Designing a minibinder for a CoA-binding domain-containing protein

The site on this CoA-binding domain-containing protein poses a mixed chemical problem. Nonpolar side chains, which favor burial, lie beside charged and polar groups, which need either water or a suitable partner. The starting design, an 83-residue minibinder, meets this surface with two helices and a loop.

Target sequence: MKTLVIGATTNKERYAYKAIHSLVDKSHQVVAIGVKPGMALDVIIETEKLPFKGIDTVTLYINPKVQQEYYEYIVSLHPRRVIFNPGTENPEFYSILEKNNIQYEVACTLVLLATNQY

Starting binder: SNETPRERRRRELREQIRALKKLLPEMKELYAAQAARVAAAGGRNLNDPSYPLSLIQELEMAGDAIDYIRAALRRVRRQLAAA

In silico complex, binder last:
């Protein structure tokens, strides 16, 4: 499933990188947005809110304050779901997603992948 | 394979347990690395709003992920015992 990772990094010691690695290992198509340009495996890290098409899942590795800048953008992508990883929970954003008929899930992406629930 | 649905479910649950047991030490290493970064910062950048995650938020996120993995292990082990 085509996945947008927001909060992507080239730092192998960060769990957003581990998430990209696991998504690629399980043959998911990955696009990524982060604060610095670079590559995580073969995934280019974009620094701008590009109008990606066909996004099934958005997985968040950004805090709720940073998420405020992404509300309209993520809604414009019309994903099937948004995943709030531990530490990114945002009830305000849940309400926005609900009003726009976008599903969301409070879950650890790495656990979903490890348990074949992704 | 002539695996029954029950045998398939049990095998899949065991595979999930193995994957989670591998993931847990990897996340503990990440937590330790983030804790060291927080300690080294000496109060700097702990709550800097210009970063998408502060050093403290990164540490908290890693800790929460470990808790999530432990909870998932308990859940899958319970599912296996009931299968």
């Amino acid at each position: 499933m085509k996945t947008l990772v927001i909060g992507a990094t080239t730092n192998k010691e960060r769990y957003a990188y581990k998430a990209i690695h696991s998504l690629v290992d399980k043959s998911h198509q990955v696009v990524a947005i982060g604060v610095k340009p670079g590559m995580a495996l073969d995934v280019i890290i974009e620094t701008e809110k590009l109008p990606f098409k066909g996004i099934d899942t958005v997985t968040l590795y950004i805090n709720p304050k940073v998420q405020q800048e992404y509300y309209e953008y993520i809604v414009s992508l019309h994903p099937r779901r948004v995943i709030f990883n531990p530490g990114t929970e945002n009830p305000e954003f849940y309400s926005i997603l609900e009003k726009n008929n976008i599903q969301y899930e409070v879950a650890c992406t790495l656990v979903l992948l490890a348990t074949n629930q992704y | 394979s002539n695996e029954t649905p029950r045998e398939r479910r049990r095998r899949e649950l065991r595979e999930q347990i193995r994957a989670l047991k591998k993931l847990l030490p990897e996340m503990k290493e990440l937590y330790a690395a983030q804790a060291a970064r927080v300690a080294a910062a000496g109060g700097r950048n702990l709550n800097d709003p210009s970063y998408p995650l502060s050093l403290i938020q990164e540490l908290e996120m890693a800790g929460d992920a470990i808790d999530y993995i432990r909870a998932a292990l308990r859940r899958v082990r319970r599912q296996l015992a009931a299968a």

All structures and binding changes described here come from computation, not from experiment. Residues belong to the binder unless labelled as the target's. Each step is made on the best design so far and compared with it, and mutations are carried forward only where stated.

Step 1. Problem: Could L to Q at position 20, with R to M at position 37, weaken the interaction? Solution: Yes, it likely weakens it greatly. In the first helix, L20 rests against target A114 and T115, while R37 sits near the similarly charged target R14. The variant cannot be placed reliably, so its contacts are unknown. Lost nonpolar packing is a plausible cause, but neither mutation is tested alone.

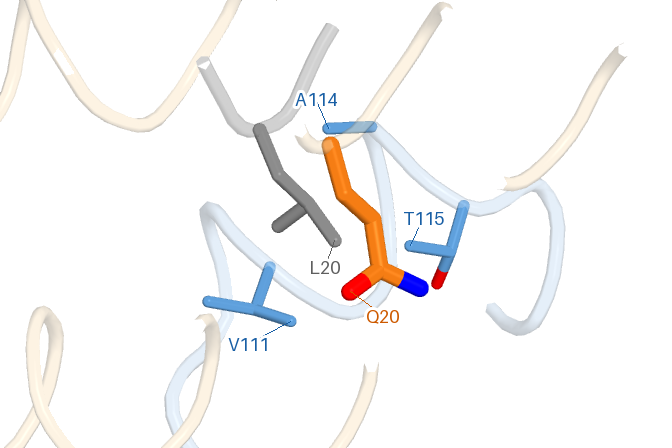
L to Q at position 20, with the old side chain gray, the new one orange, and target V111, A114 and T115 blue. Throughout, dashed lines are the polar contacts of just the one model drawn; the discussion ignores those that don't recur across predictions.

Step 2. Problem: What is the binding consequence of Q to L at position 34 with Y to F at position 68? Solution: Essentially unaltered predicted binding. Position 34 in the first helix only grazes target E13 either way. In the second helix, F68 keeps the tyrosine's contacts with target P86, A107 and C108, suggesting that the hydroxyl is dispensable.

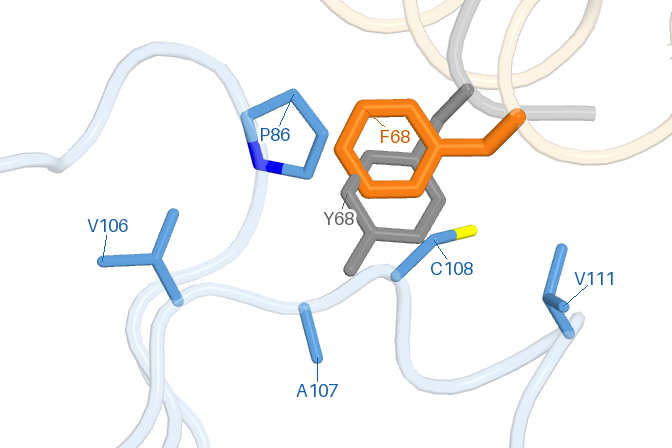
Y to F at position 68, beside target P86, A107 and C108.

Step 3. Problem: Is binding stronger or weaker with L to R at position 30 and R to L at position 75? Solution: Neither; it is predicted to be about equal. The binder sits differently, and first-helix position 30 trades packing against target E13 and Y15 for a salt bridge to that glutamate, close to the positive target K18. In the second helix, a marginal contact with target Q117 gives way to L75 packing against target V106 and A107. Gains and losses may cancel.

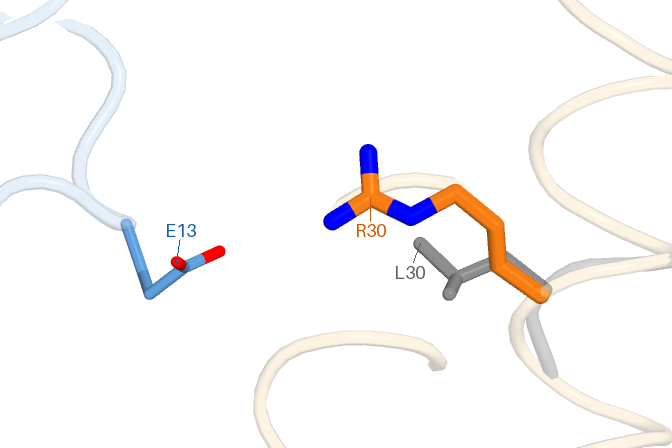
L to R at position 30 near target E13, with the old binder laid onto the new pose.

Step 4. Problem: If the best design so far acquires R to D at position 37, which way does binding move? Solution: Probably nowhere; the prediction stays flat. R37 lies near the positive target R14, and D37 near the negative target E13, so reversing the charge may simply exchange one repulsion for another.

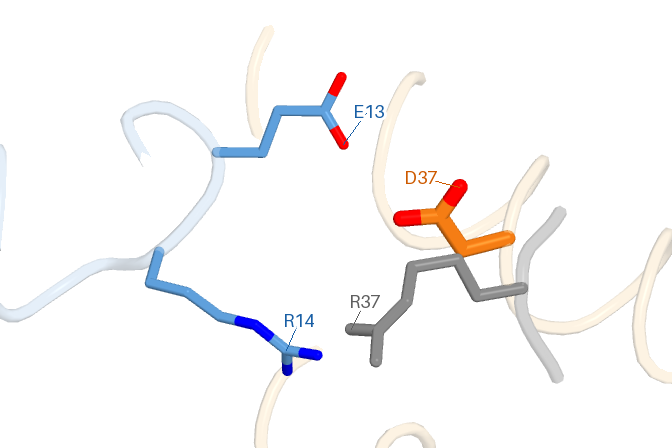
R to D at position 37, beside target E13 and R14.

Step 5. Problem: Is Y to T at position 51 expected to enhance or reduce affinity? Solution: It is expected to do neither. This loop tyrosine has no consistent partner here, and threonine only brushes target N63 and V66, so little seems to be at stake.

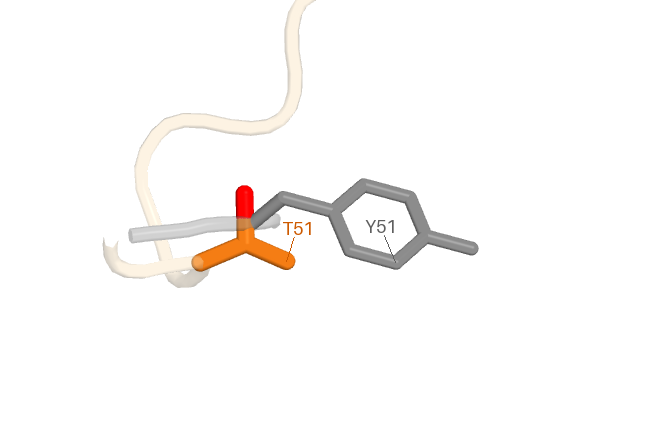
Y to T at position 51, with no target residue close enough to draw.

Step 6. Problem: For someone considering an order, does the variant with A to L at position 62 bind better or worse? Solution: Far better, by prediction, and the mutation is kept. Alanine in the second helix scarcely reaches target Y15, whereas leucine packs against it, probably filling space beside the ring. Elsewhere, E26 and R37 gain salt bridges to target K18 and E13 respectively, and M27 meets target K18.

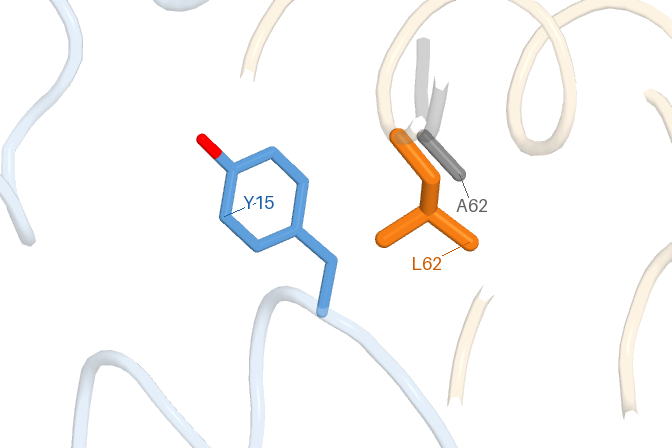
A to L at position 62, beside target Y15.

Step 7. Problem: Could L to S at position 23, with M to I at position 27, weaken the interaction? Solution: Yes, a large loss is predicted. Both original first-helix residues touch target L110. S23 makes no lasting contact, and I27 keeps target Y15 but loses target K18 and L110. Uncovering that leucine may be the cost.

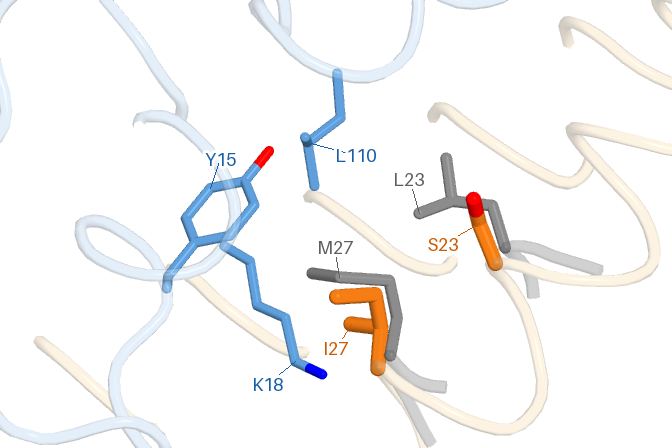
L to S at position 23 and M to I at position 27, beside target Y15, K18 and L110.

Step 8. Problem: What does S to D at position 50 mean for binding? Solution: Enhanced binding is predicted, and D50 is carried forward with L62. The loop serine only skims target V35, while aspartate lies against target K36 and forms a salt bridge with it. Target R14 also switches its salt bridge from E58 to D48, and Y51 gains target T9 and A16, so the benefit may be spread along the loop.

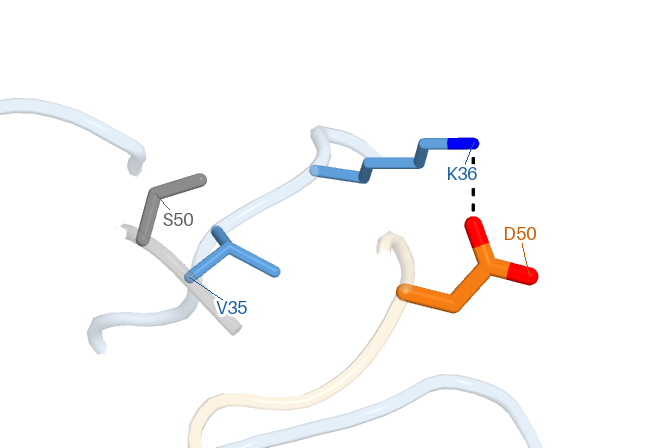
S to D at position 50 near target V35 and K36, with the old binder laid onto the new pose.

Step 9. Problem: Which word fits binding after L to F at position 53, stronger or weaker? Solution: Neither; it is computed to be about equal. The ring keeps this loop position's contacts with target I62 and N63 and adds target Y61, apparently without net benefit.

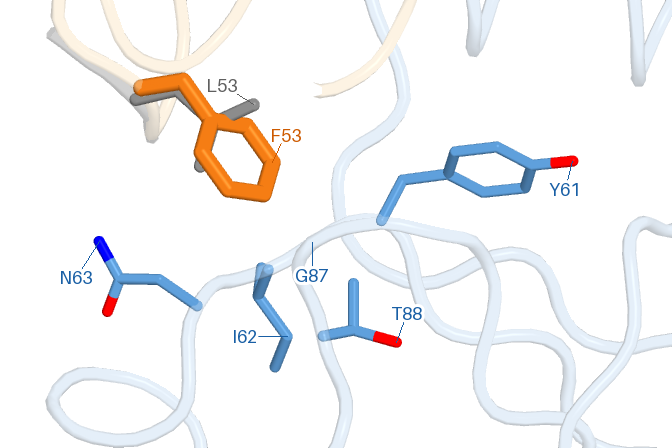
L to F at position 53, beside target Y61, I62 and N63.

Step 10. Problem: Suppose the design acquires E to R at position 58 and R to D at position 75: where does binding go? Solution: Downward, the prediction says. E58 in the second helix hydrogen-bonds to the backbone of target Y15. R58 loses that bond and lies against target R14, where repulsion is plausible. D75 also gives up a faint contact with target Q117, so the cause is not isolated.

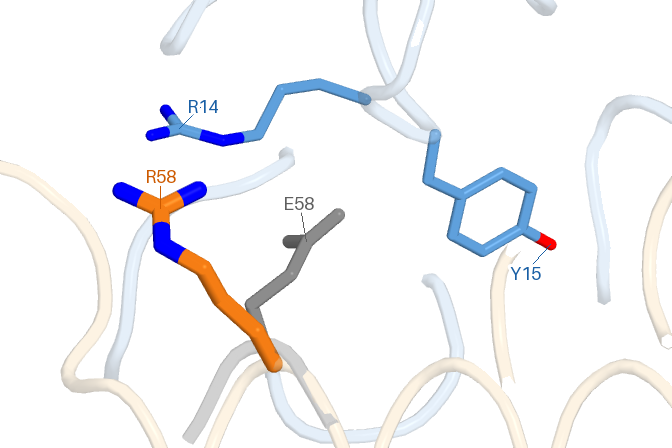
E to R at position 58, beside target R14 and Y15.

Step 11. Problem: Is A to W at position 65, with R to W at position 75, expected to enhance or reduce affinity? Solution: It is expected to reduce it sharply. A65 in the second helix touches target Y15. W65 also reaches target N85, P86 and C108, while W75 finds no regular partner. The first helix loses its hydrogen bond to target T115 and its salt bridge to target K18, suggesting that added bulk disturbs the fit.

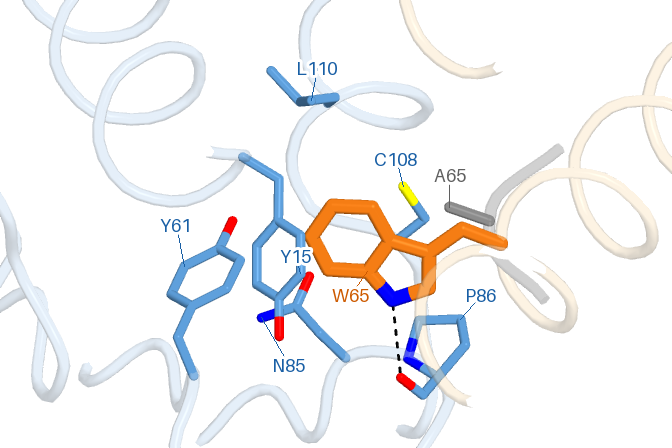
A to W at position 65, beside target Y15, N85, P86 and C108.

Step 12. Problem: Before ordering L to F at position 20 with E to N at position 58, should I expect better or worse binding? Solution: Far worse binding is predicted. L20 lies against target V111 and T115, and E58 bonds to the backbone of target Y15. No trustworthy arrangement emerges for the variant, so contacts cannot show which replacement matters.

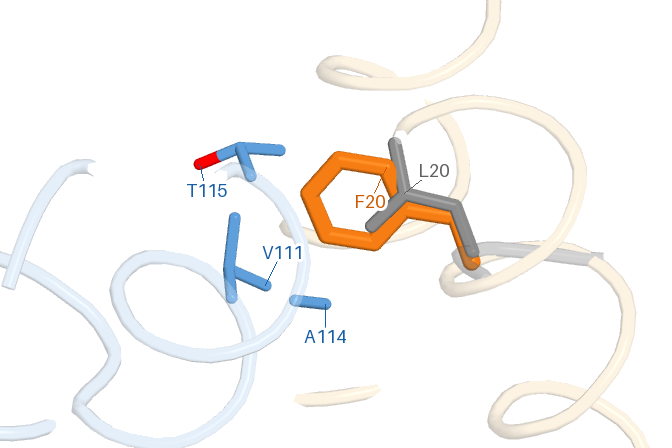
L to F at position 20 near target V111, A114 and T115, with the variant laid onto the earlier design's pose.

Step 13. Problem: Could L to F at position 30 weaken the interaction? Solution: Yes, it is predicted to. Phenylalanine retains leucine's contacts with target E13 and K18 and adds target R14. The contacts do not explain the loss, though a rigid ring may fit poorly among these charged side chains.

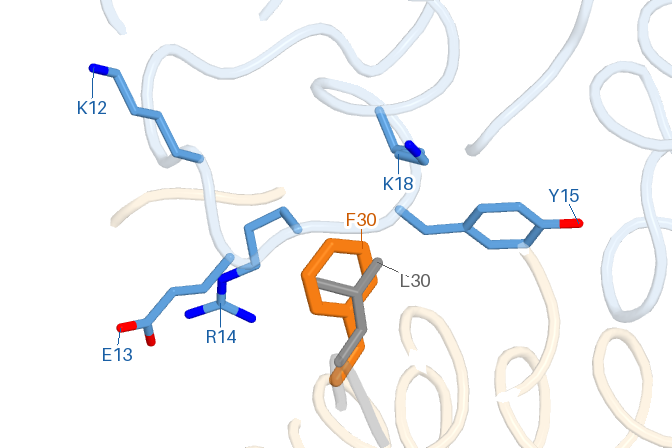
L to F at position 30, beside target E13, R14 and K18.

Step 14. Problem: How does binding respond to M to I at position 27 with M to A at position 61? Solution: Modelled binding is about unaltered. I27 keeps target K18 but loses target Y15 and L110, and second-helix position 61 exchanges target Y15 and Y61 for target P86. Added packing by L20 and Y68 may compensate. This tolerance hints that S23 is the larger liability in step 7.

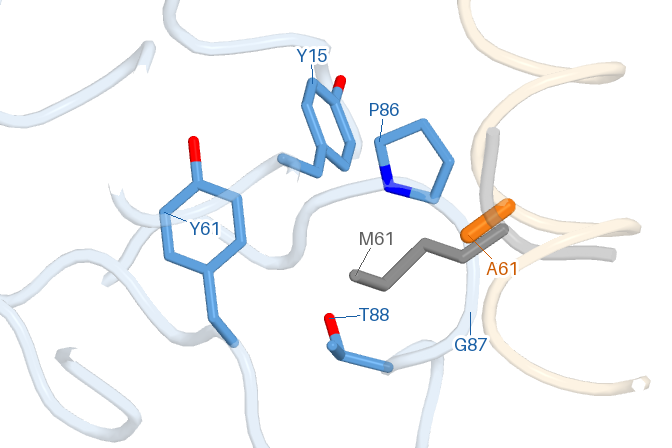
M to A at position 61, beside target Y15, Y61 and P86.

Step 15. Problem: Does L to N at position 20 make binding stronger or weaker? Solution: Weaker, by prediction. Asparagine hardly reaches target V111 and T115, which leucine covers, and Q16 loses its hydrogen bond to the backbone of target T115. Together with steps 1 and 12, this suggests that both leucine's shape and its nonpolar character suit the patch.

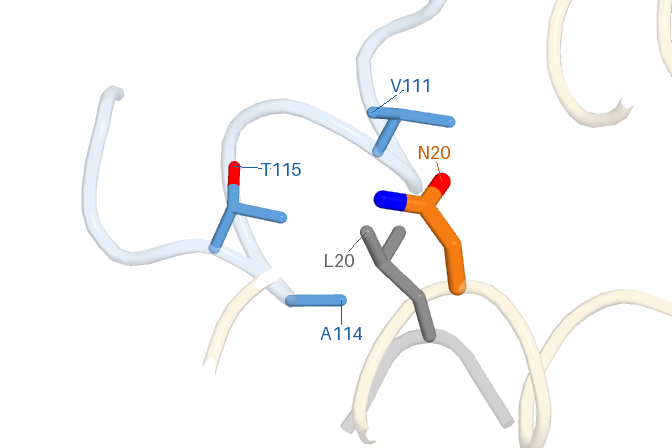
L to N at position 20, beside target V111, A114 and T115.

Step 16. Problem: If the design takes on L to A at position 30, which way does binding move? Solution: Most likely downward. Alanine keeps only glancing contact with target E13 and K18, and the salt bridge from E26 to that lysine disappears. Leucine seems to offer a useful size between alanine and phenylalanine.

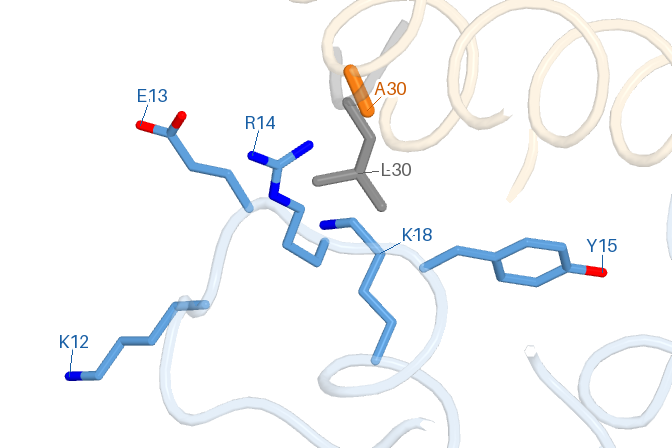
L to A at position 30, beside target E13 and K18.

Step 17. Problem: Should A to M at position 65 be affinity-enhancing or affinity-reducing? Solution: It is expected to be reducing. Methionine keeps target Y15 and adds target P86, but M27 loses target K18, I69 loses target V111, and E58 trades its backbone hydrogen bond for a salt bridge. As with tryptophan, a larger side chain may push other contacts apart.

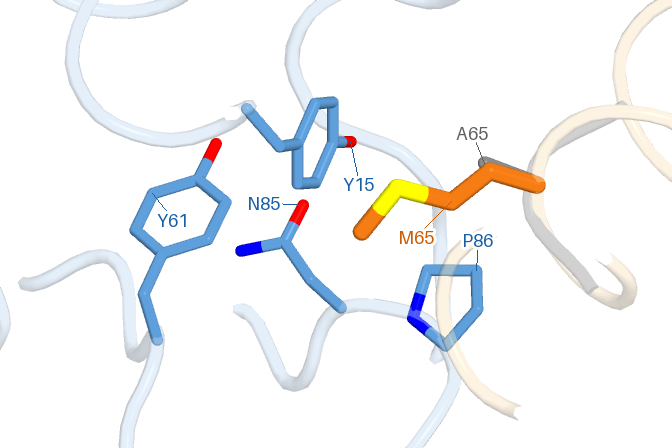
A to M at position 65, beside target Y15 and P86.

Step 18. Problem: If I order the variant with L to Y at position 53, is it likely to bind better or worse? Solution: Neither; predicted binding is about the same. Tyrosine keeps target I62 and N63 and hydrogen-bonds to the backbone of target Y61. Other loop contacts rearrange, with P52 losing target G7 and I62, which may offset the gain.

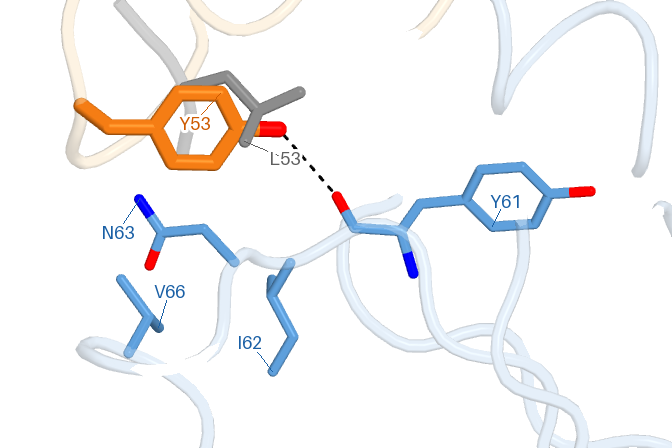
L to Y at position 53, beside target Y61, I62 and N63.

Step 19. Problem: Could E to R at position 60, with D to L at position 64, weaken the interaction? Solution: Unlikely; the pair is predicted to strengthen it, and both are kept. In the second helix, E60 has no stable partner and R60 just brushes target G87. D64 only skirts target P86 and G87, whereas L64 settles against the proline. Covering that nonpolar ring may help, as may removing negative charge, but the two mutations are not tested separately.

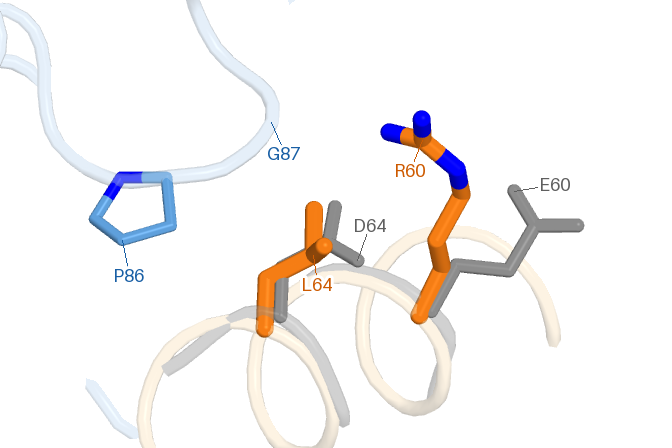
E to R at position 60 and D to L at position 64, beside target P86 and G87.

The overall best design carries D50, R60, L62 and L64. It is predicted to bind far better than the start, and its interface is modelled with confidence.

Final binder: SNETPRERRRRELREQIRALKKLLPEMKELYAAQAARVAAAGGRNLNDPDYPLSLIQELRMLGLAIDYIRAALRRVRRQLAAA

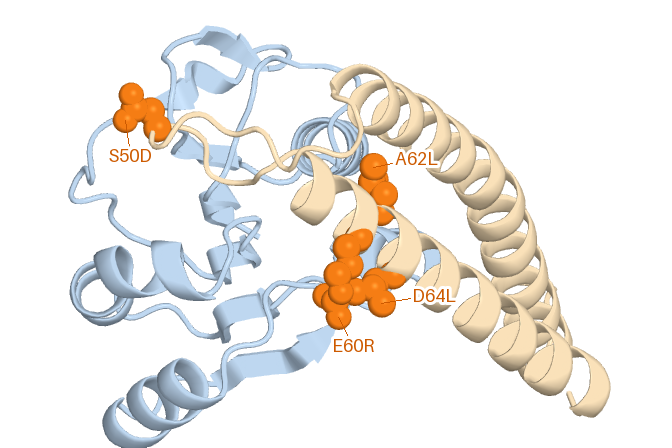
The final complex, with the target pale blue, the binder pale orange and the side chains that differ from the start as orange spheres.

What does this target want from a binder? The predictions favor nonpolar side chains of well-matched size. Target Y15 takes leucine at position 62, the clearest single gain, alongside a small alanine at 65. Leucine also suits position 20 by target A114 and T115, position 30 by target E13 and K18, and probably position 23 by target L110. Target P86 is covered by an aromatic ring at 68 and by L64, which is favored together with R60.

Around this core, the predictions favor acidic residues near the target's positive charges: E26 by target K18 and E58 by target R14. Aspartate is also favored at 50, although its salt bridge to target K36 is not among the final contacts. Position 53 accepts leucine or an aromatic ring. The predictions disfavor bulk at 65, alanine or phenylalanine at 30, and polar replacements at 20. With less certainty, because those mutations come in pairs, they also disfavor serine at 23 and giving up the glutamate at 58.